The target is the phosphate ABC transporter substrate-binding protein from Betaproteobacteria.

Target sequence: MHAYLKSALTLALCVPLLAAQAVDDSLAVIAHPGVPKVDATTLQRLYTGRAIEVAGSPVNVVNLTSGNPVRERFLTQVLKTDNERYIAYWTVRRHVGKGVPPRELRSTAEVIEFVQSTPGAVGYVGSADIKPGMNVVFKP

Starting nanobody, numbered sequentially along the chain: EVQLVESGGGLVQPGRSLTLSCAASGFTFSDYIMGWYRQAPGKQRELVAAIDDDSPYNADSVKGRFTISRDNAKNSIYLQMNSLRPEDTALYYCAAFGERDLGGYWGQGTQVTVSS

The predicted pose of the binder on its target:
Amino acid sequence: MHAYLKSALTLALCVPLLAAQAVDDSLAVIAHPGVPKVDATTLQRLYTGRAIEVAGSPVNVVNLTSGNPVRERFLTQVLKTDNERYIAYWTVRRHVGKGVPPRELRSTAEVIEFVQSTPGAVGYVGSADIKPGMNVVFKP
Amino acid sequence: EVQLVESGGGLVQPGRSLTLSCAASGFTFSDYIMGWYRQAPGKQRELVAAIDDDSPYNADSVKGRFTISRDNAKNSIYLQMNSLRPEDTALYYCAAFGERDLGGYWGQGTQVTVSS
Repeated sequence: MHAYLKSALTLALCVPLLAAQAVDDSLAVIAHPGVPKVDATTLQRLYTGRAIEVAGSPVNVVNLTSGNPVRERFLTQVLKTDNERYIAYWTVRRHVGKGVPPRELRSTAEVIEFVQSTPGAVGYVGSADIKPGMNVVFKP
Repeated sequence: EVQLVESGGGLVQPGRSLTLSCAASGFTFSDYIMGWYRQAPGKQRELVAAIDDDSPYNADSVKGRFTISRDNAKNSIYLQMNSLRPEDTALYYCAAFGERDLGGYWGQGTQVTVSS
């Protein structure tokens, strides 16, 4: 037994901070060139159908499909909700004629392609998906 | 403080009727879309009926049997459930969706059990 002791170190459970911060699981919201930067309140309004424009210009927001981990992070971190409640919100609004939910895409690659090819398009991706030249309009 | 309190659930025989009530407080009731959801054990929560202003909606599975109504003077919604079937057995939730409450407000639910 020597003190190899790590105890200090393993215990370094006191250093979980480093481990916890080793992987950045943050999000980015990307948009077609020319769409201006937005804040969380604007994104909340856009993704709940309570706004359809940014700076007077129409935008077209998209979601990833249910079950996608990036969608789960976006709903939690930006919209402050979860998938069940978000679906319930849109189910009611759609059926009483107050709009339709954002279009769903199957992968972040599809989001990137849609955003780059479609004027006014807005979508979210994981930070690891960001490449130089993308129009990043929001980071949490 | 927001509250949604459901009542009127119970055990009934197939073919019978129940009326569920939901009393709301703590928000401007007339500004909210109101709805009834249900969840059976092991299943996803599903919309049963909703009402916005004068526009009621009923899910296909209950169309013709269930009727949602709204009384803004009493801050309440109702669900008249006729011709009940065993598959209507579920916990029934009142929900309210406004412009500022992204997750909506939800009651604790009232149990409806349809069994012979």

All structures and effects on binding described here are computed; none is measured.

## Step 1: Position 103

Binder Gly103, in the CDR3 loop, only grazes target Thr81 and Arg85. What happens on changing glycine 103 to lysine?

Result: The design ranks worse, so the starting nanobody remains the baseline. No reliable binding pose emerges, leaving no contacts to explain the drop.

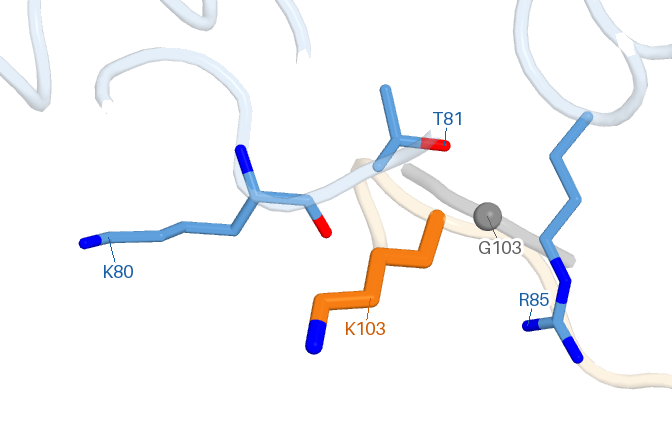
Glycine 103 to lysine near target Lys80, Thr81 and Arg85, with the old side chain gray, the new one orange and target residues blue. In every panel, a dashed line is a polar contact in that particular model; the text follows the consensus of the predictions, so the two can differ.

## Step 2: Position 97

In CDR3, Phe97 rests against target Ala88, Tyr89 and Val92. How does phenylalanine 97 to methionine fare?

Result: Predicted affinity rises, and Met97 joins the baseline. It keeps only the Tyr89 contact, and the pose shifts. Binder Ile33 trades target Val96 for Tyr89, binder Asp52 and Asp53 gain contacts with target Lys98, and binder Tyr37 loses its hydrogen bond to target Ala88. Flexible methionine may let the surrounding interface settle more favorably.

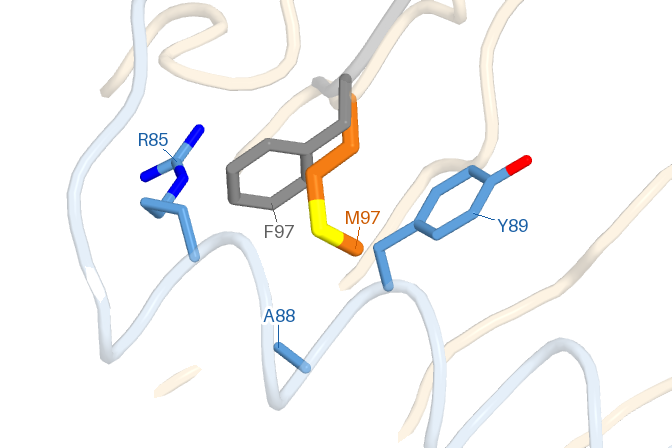
Phenylalanine 97 to methionine near target Arg85, Ala88 and Tyr89, with the old binder overlaid on the new pose.

## Step 3: Positions 57 and 101

Tyr57 in CDR2 lies against target Thr91, Val92 and His95, while Asp101 in CDR3 brushes target Lys80. What comes of changing tyrosine 57 to tryptophan and aspartate 101 to glutamate?

Result: The pair ranks worse and is dropped. Trp57 retains only His95, Glu101 has no lasting target contact, and binder Asp52 stops packing against target Lys98. The larger ring may fit this helix poorly, but neither change is tested alone.

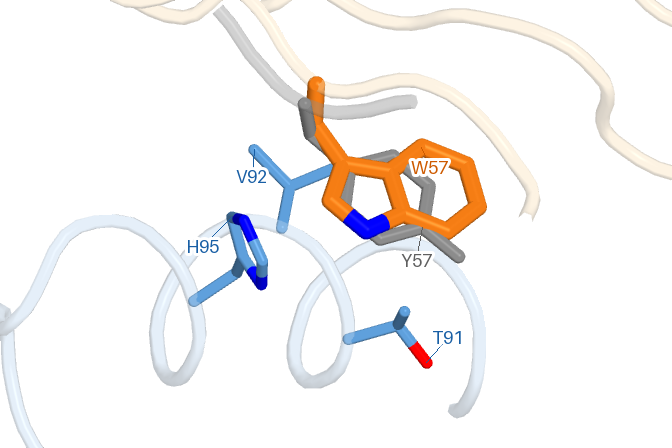
Tyrosine 57 to tryptophan beside target Thr91, Val92 and His95.

## Step 4: Position 95

Binder Ala95, at the base of CDR3, scarcely reaches target Arg85. What does alanine 95 to valine do?

Result: The ranking is about the same, and alanine stays. Val95 makes no steady target contact. Binder Arg45 gains packing against target Glu84 while binder Gly103 loses a hydrogen bond to target Thr81, effects that may cancel.

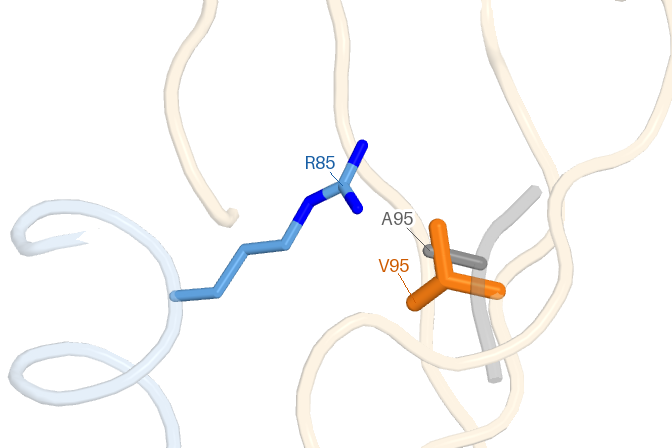
Alanine 95 to valine near target Arg85.

## Step 5: Positions 102 and 103

In CDR3, Leu102 nestles among target Thr48, Thr81, Tyr86 and Tyr89, with a backbone hydrogen bond to Thr81. The backbone of neighboring Gly103 bonds to target Lys80, Thr81 and Arg85. What follows from leucine 102 to phenylalanine with glycine 103 to threonine?

Result: Predicted affinity falls sharply, and the baseline stands. The variant has no dependable pose. Added bulk may disrupt this closely fitted stretch of loop, though either change could be responsible.

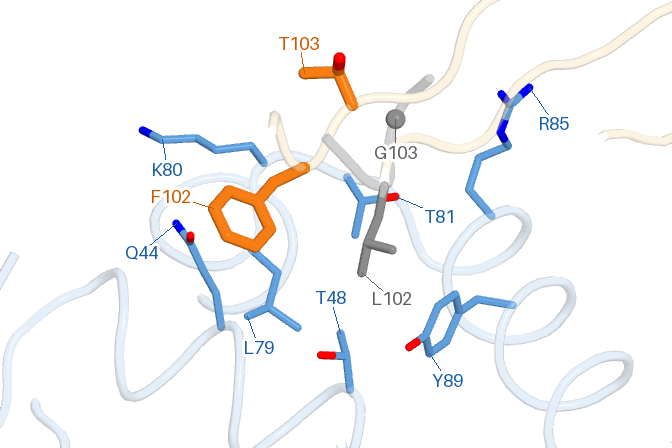
Leucine 102 to phenylalanine and glycine 103 to threonine, overlaid on the earlier pose near target Thr48, Lys80, Thr81, Arg85 and Tyr89.

## Step 6: Positions 33 and 103

Ile33 in CDR1 touches target Tyr89 and Val92, and binder Gly103 has backbone bonds to target Lys80, Thr81 and Arg85. How do isoleucine 33 to methionine and glycine 103 to asparagine fare together?

Result: They rank worse, and neither is kept. In a shifted pose, Met33 also reaches target Arg93, while Asn103 bonds to Lys80 and Thr81 but only packs against Arg85. Binder Glu99 loses its salt bridge to target Arg50. The rearrangement may cost more than it gains, but each change's share is unknown.

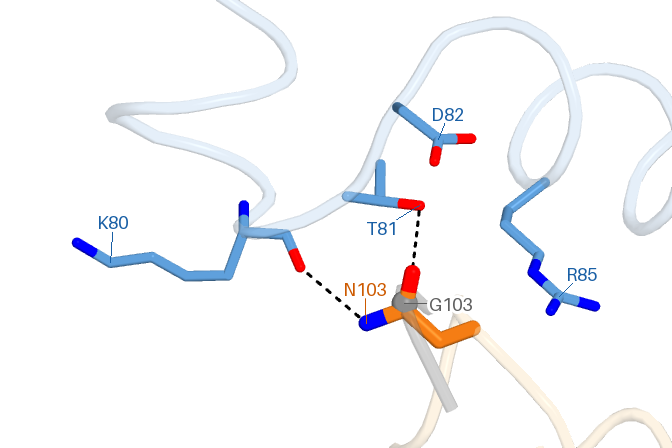
Glycine 103 to asparagine among target Lys80, Thr81, Asp82 and Arg85.

## Step 7: Positions 52 and 97

Asp52 in CDR2 packs against target Lys98 and forms a salt bridge with it, while binder Met97 touches target Tyr89. What is the effect of aspartate 52 to glutamate with methionine 97 to phenylalanine?

Result: This design ranks far worse and is discarded. It cannot be placed on the target with confidence. Undoing step 2 plausibly contributes, although this step cannot separate the changes.

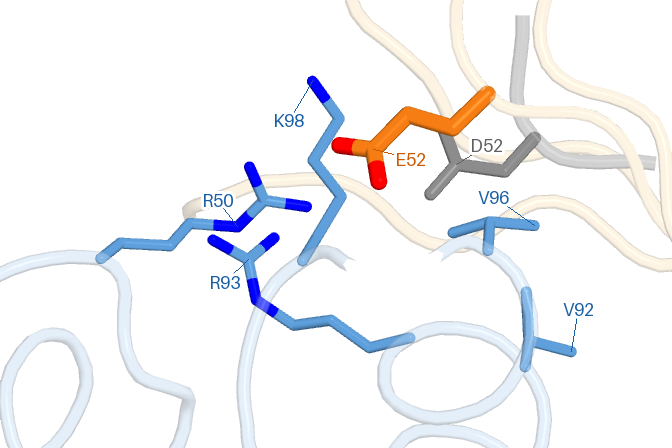
Aspartate 52 to glutamate near target Arg50, Val92, Arg93, Val96 and Lys98.

## Step 8: Position 33

Binder Ile33 presents a hydrophobic side chain to target Tyr89 and Val92. What happens with isoleucine 33 to serine?

Result: Predicted affinity falls, so isoleucine stays. Ser33 merely skims Val92, and the pose shifts, taking binder Leu102 off target Thr81 and Tyr86. Small, polar serine probably covers this hydrophobic patch poorly.

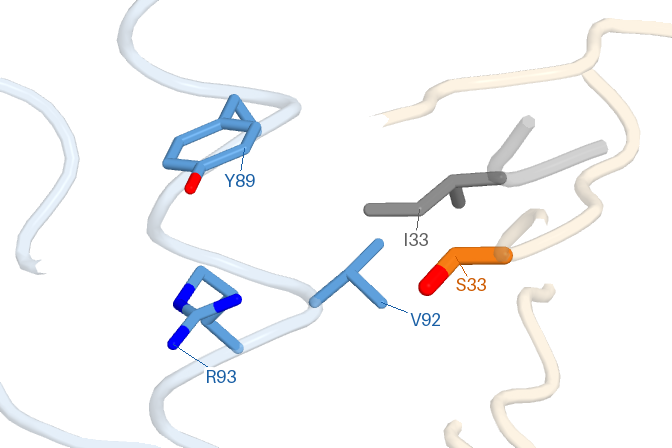
Isoleucine 33 to serine beside target Tyr89, Val92 and Arg93.

## Step 9: Position 52

Binder Asp52 pairs with the positive charge of target Lys98. What does aspartate 52 to glutamate do alone?

Result: Predicted affinity holds about level, and the baseline is unchanged. Glu52 packs against target Arg93 and Lys98, and its salt bridges go to target Arg50 and Arg93, apparently an even trade. This suggests that the drop in step 7 involves Phe97, alone or in combination.

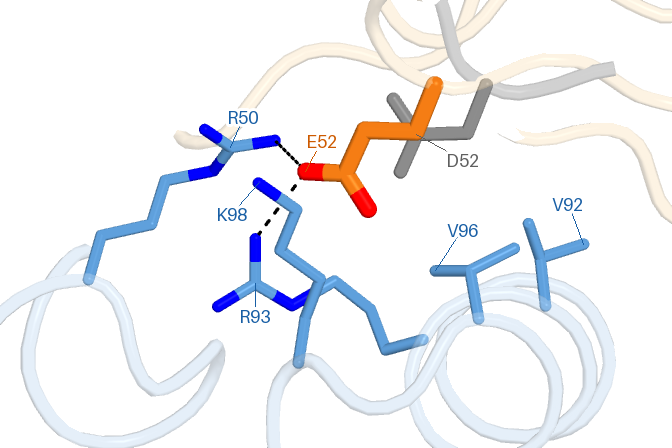
Aspartate 52 to glutamate among target Arg50, Val92, Arg93, Val96 and Lys98.

## Step 10: Positions 52 and 57

In CDR2, Asp52 meets target Lys98, and Tyr57 covers target Thr91, Val92 and His95. What about aspartate 52 to glutamate with tyrosine 57 to arginine?

Result: The ranking hardly moves, and neither change carries forward. The binder adopts a different pose, with Glu52 bridging to Lys98 and Arg57 touching target Val96 and hydrogen bonding to its backbone. These contacts may offset the lost tyrosine packing.

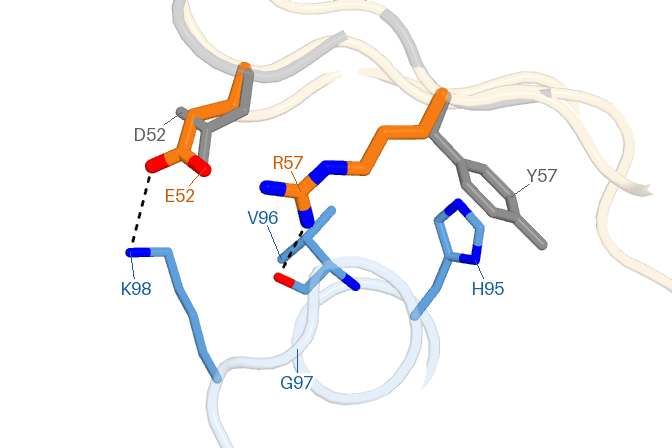
Tyrosine 57 to arginine and aspartate 52 to glutamate near target His95, Val96, Gly97 and Lys98, with the old binder overlaid on the new pose.

## Step 11: Position 102

Binder Leu102 sits among target Thr48, Thr81, Tyr86 and Tyr89. How does leucine 102 to isoleucine compare?

Result: Isoleucine ranks worse, and leucine remains. Ile102 touches only target Thr48 and Leu79, and binder Gly103 loses its bond to Thr81. The side chains are equal in size, so branching nearer the backbone probably spoils the fit.

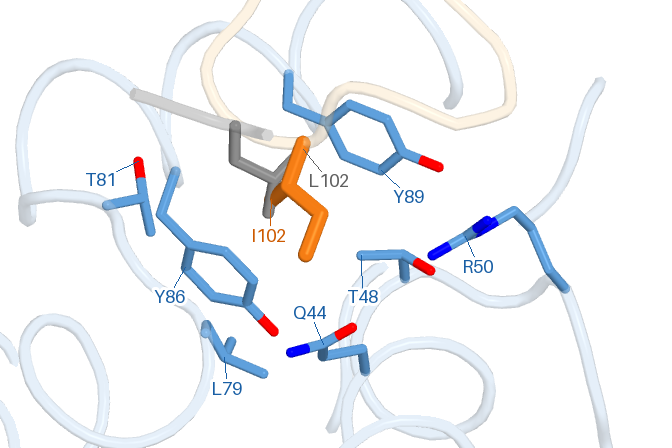
Leucine 102 to isoleucine near target Thr48, Leu79, Thr81, Tyr86 and Tyr89.

## Step 12: Position 52

The partner of binder Asp52 is still target Lys98. What comes of aspartate 52 to tryptophan?

Result: Predicted affinity rises greatly, and Trp52 enters the baseline. Its ring lies across target Tyr89, Val92, Arg93, Val96 and Lys98, and binder Pro56 gains a backbone hydrogen bond to target His95. Burying this surface, including the hydrocarbon stems of arginine and lysine, likely outweighs the salt bridges lost at target Lys98 and Arg50.

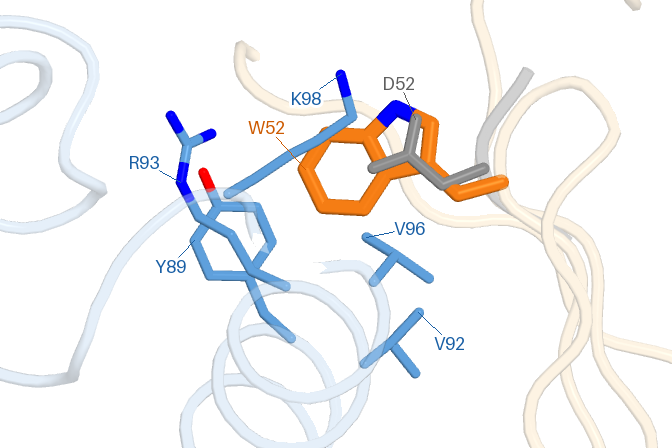
Aspartate 52 to tryptophan against target Tyr89, Val92, Arg93, Val96 and Lys98.

## Step 13: Position 103

Binder Gly103 now bonds through its backbone to target Lys80 and Arg85. How does glycine 103 to lysine fare on this baseline?

Result: It ranks about the same and is not adopted. Lys103 only brushes Arg85, but binder Leu102 gains a backbone bond to that residue and packing against target Tyr86, perhaps compensating. The contrast with step 1 suggests that tolerance for lysine depends on the rest of the interface.

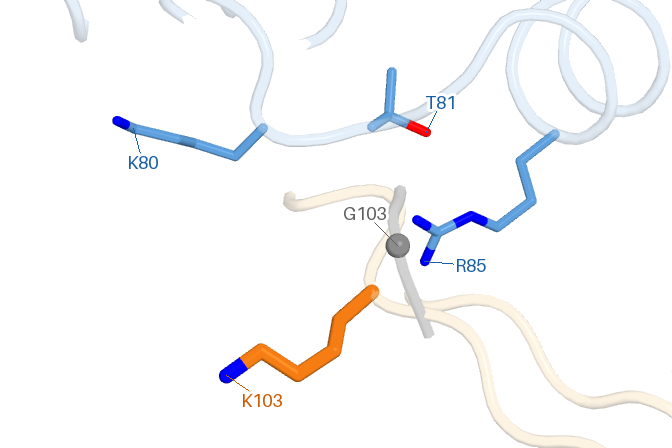
Glycine 103 to lysine beside target Lys80, Thr81 and Arg85.

## Step 14: Positions 100 and 103

In CDR3, Arg100 lies near target Arg50, which is also positive, and Gly103 bonds to target Lys80 and Arg85. What follows from arginine 100 to glutamate with glycine 103 to lysine?

Result: The design ranks better, and both changes join the baseline. Glu100 forms a salt bridge with Arg50, Lys103 keeps the backbone bond to Arg85, and binder Tyr37 gains contacts with target Glu84 and Arg85. Since Lys103 alone is neutral in step 13, the gain likely comes from turning repulsion into attraction at position 100.

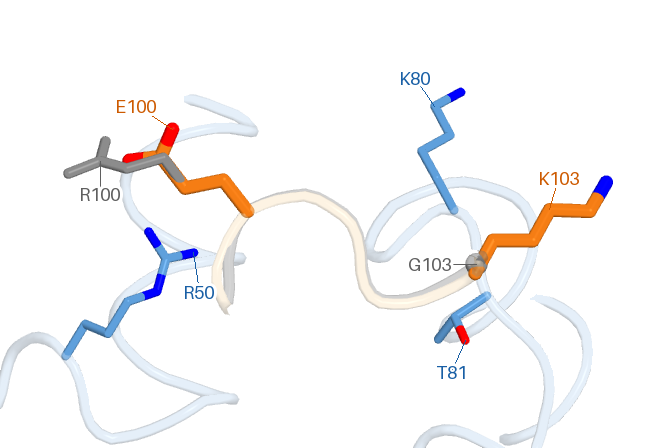
Arginine 100 to glutamate and glycine 103 to lysine near target Arg50, Lys80 and Thr81.

## Step 15: Position 52

Binder Trp52 spans target Tyr89, Val92, Arg93, Val96 and Lys98. What happens on changing tryptophan 52 to glutamate?

Result: Predicted affinity falls, and tryptophan stays. Glu52 forms salt bridges with Arg93 and Lys98, and binder Asp53 also pairs with Lys98, but the ring's packing against Tyr89, Val92 and Val96 is gone. Charge pairing seems worth less here than broad nonpolar contact.

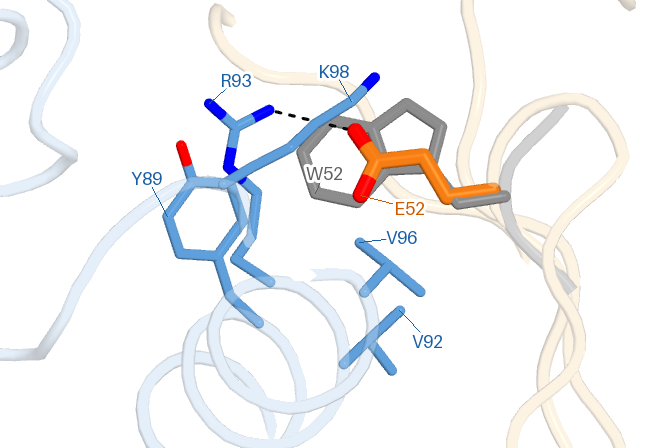
Tryptophan 52 to glutamate near target Tyr89, Val92, Arg93, Val96 and Lys98.

## Which design ranks best overall?

The design from step 14 does, carrying Trp52, Met97, Glu100 and Lys103. It ranks far better than the start, and its interface is predicted with confidence.

Final sequence: EVQLVESGGGLVQPGRSLTLSCAASGFTFSDYIMGWYRQAPGKQRELVAAIWDDSPYNADSVKGRFTISRDNAKNSIYLQMNSLRPEDTALYYCAAMGEEDLKGYWGQGTQVTVSS

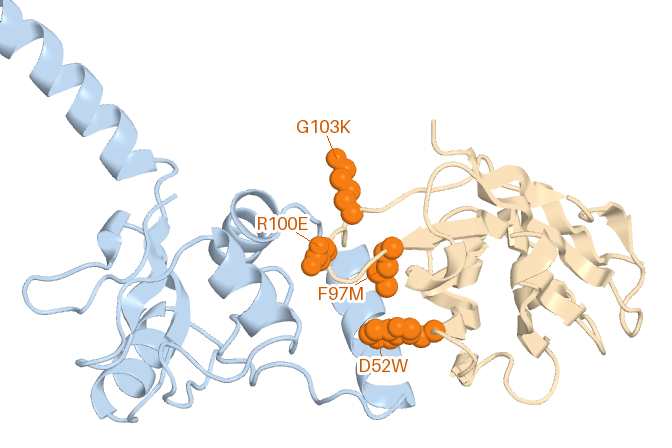
The whole final complex, with the target pale blue, the binder pale orange and side chains that differ from the start as orange spheres.

## What does this target want from a binder?

The predictions favor nonpolar coverage of the target's helical face from Ala88 to Val96. On the binder, that means a broad tryptophan ring at 52, hydrophobic isoleucine at 33 and flexible methionine at 97, with Tyr57 lying against target Thr91 and His95.

In CDR3, they favor leucine at 102 against target Thr48, Thr81 and Tyr89, and apparently a negative charge at 100 facing target Arg50. Position 103 bonds through its backbone to target Arg85 and accepts glycine or, with Trp52 and Met97 present, lysine. Framework residues Tyr37, Arg45 and Trp106, which are never varied, contact the target around Glu84 and Arg85.

The predictions argue against trading the binder's Trp52 for an acidic residue, shrinking Ile33 to serine, restoring Phe97 or placing isoleucine at 102. They also disfavor adding bulk at 102 and 103 together, at least as phenylalanine and threonine.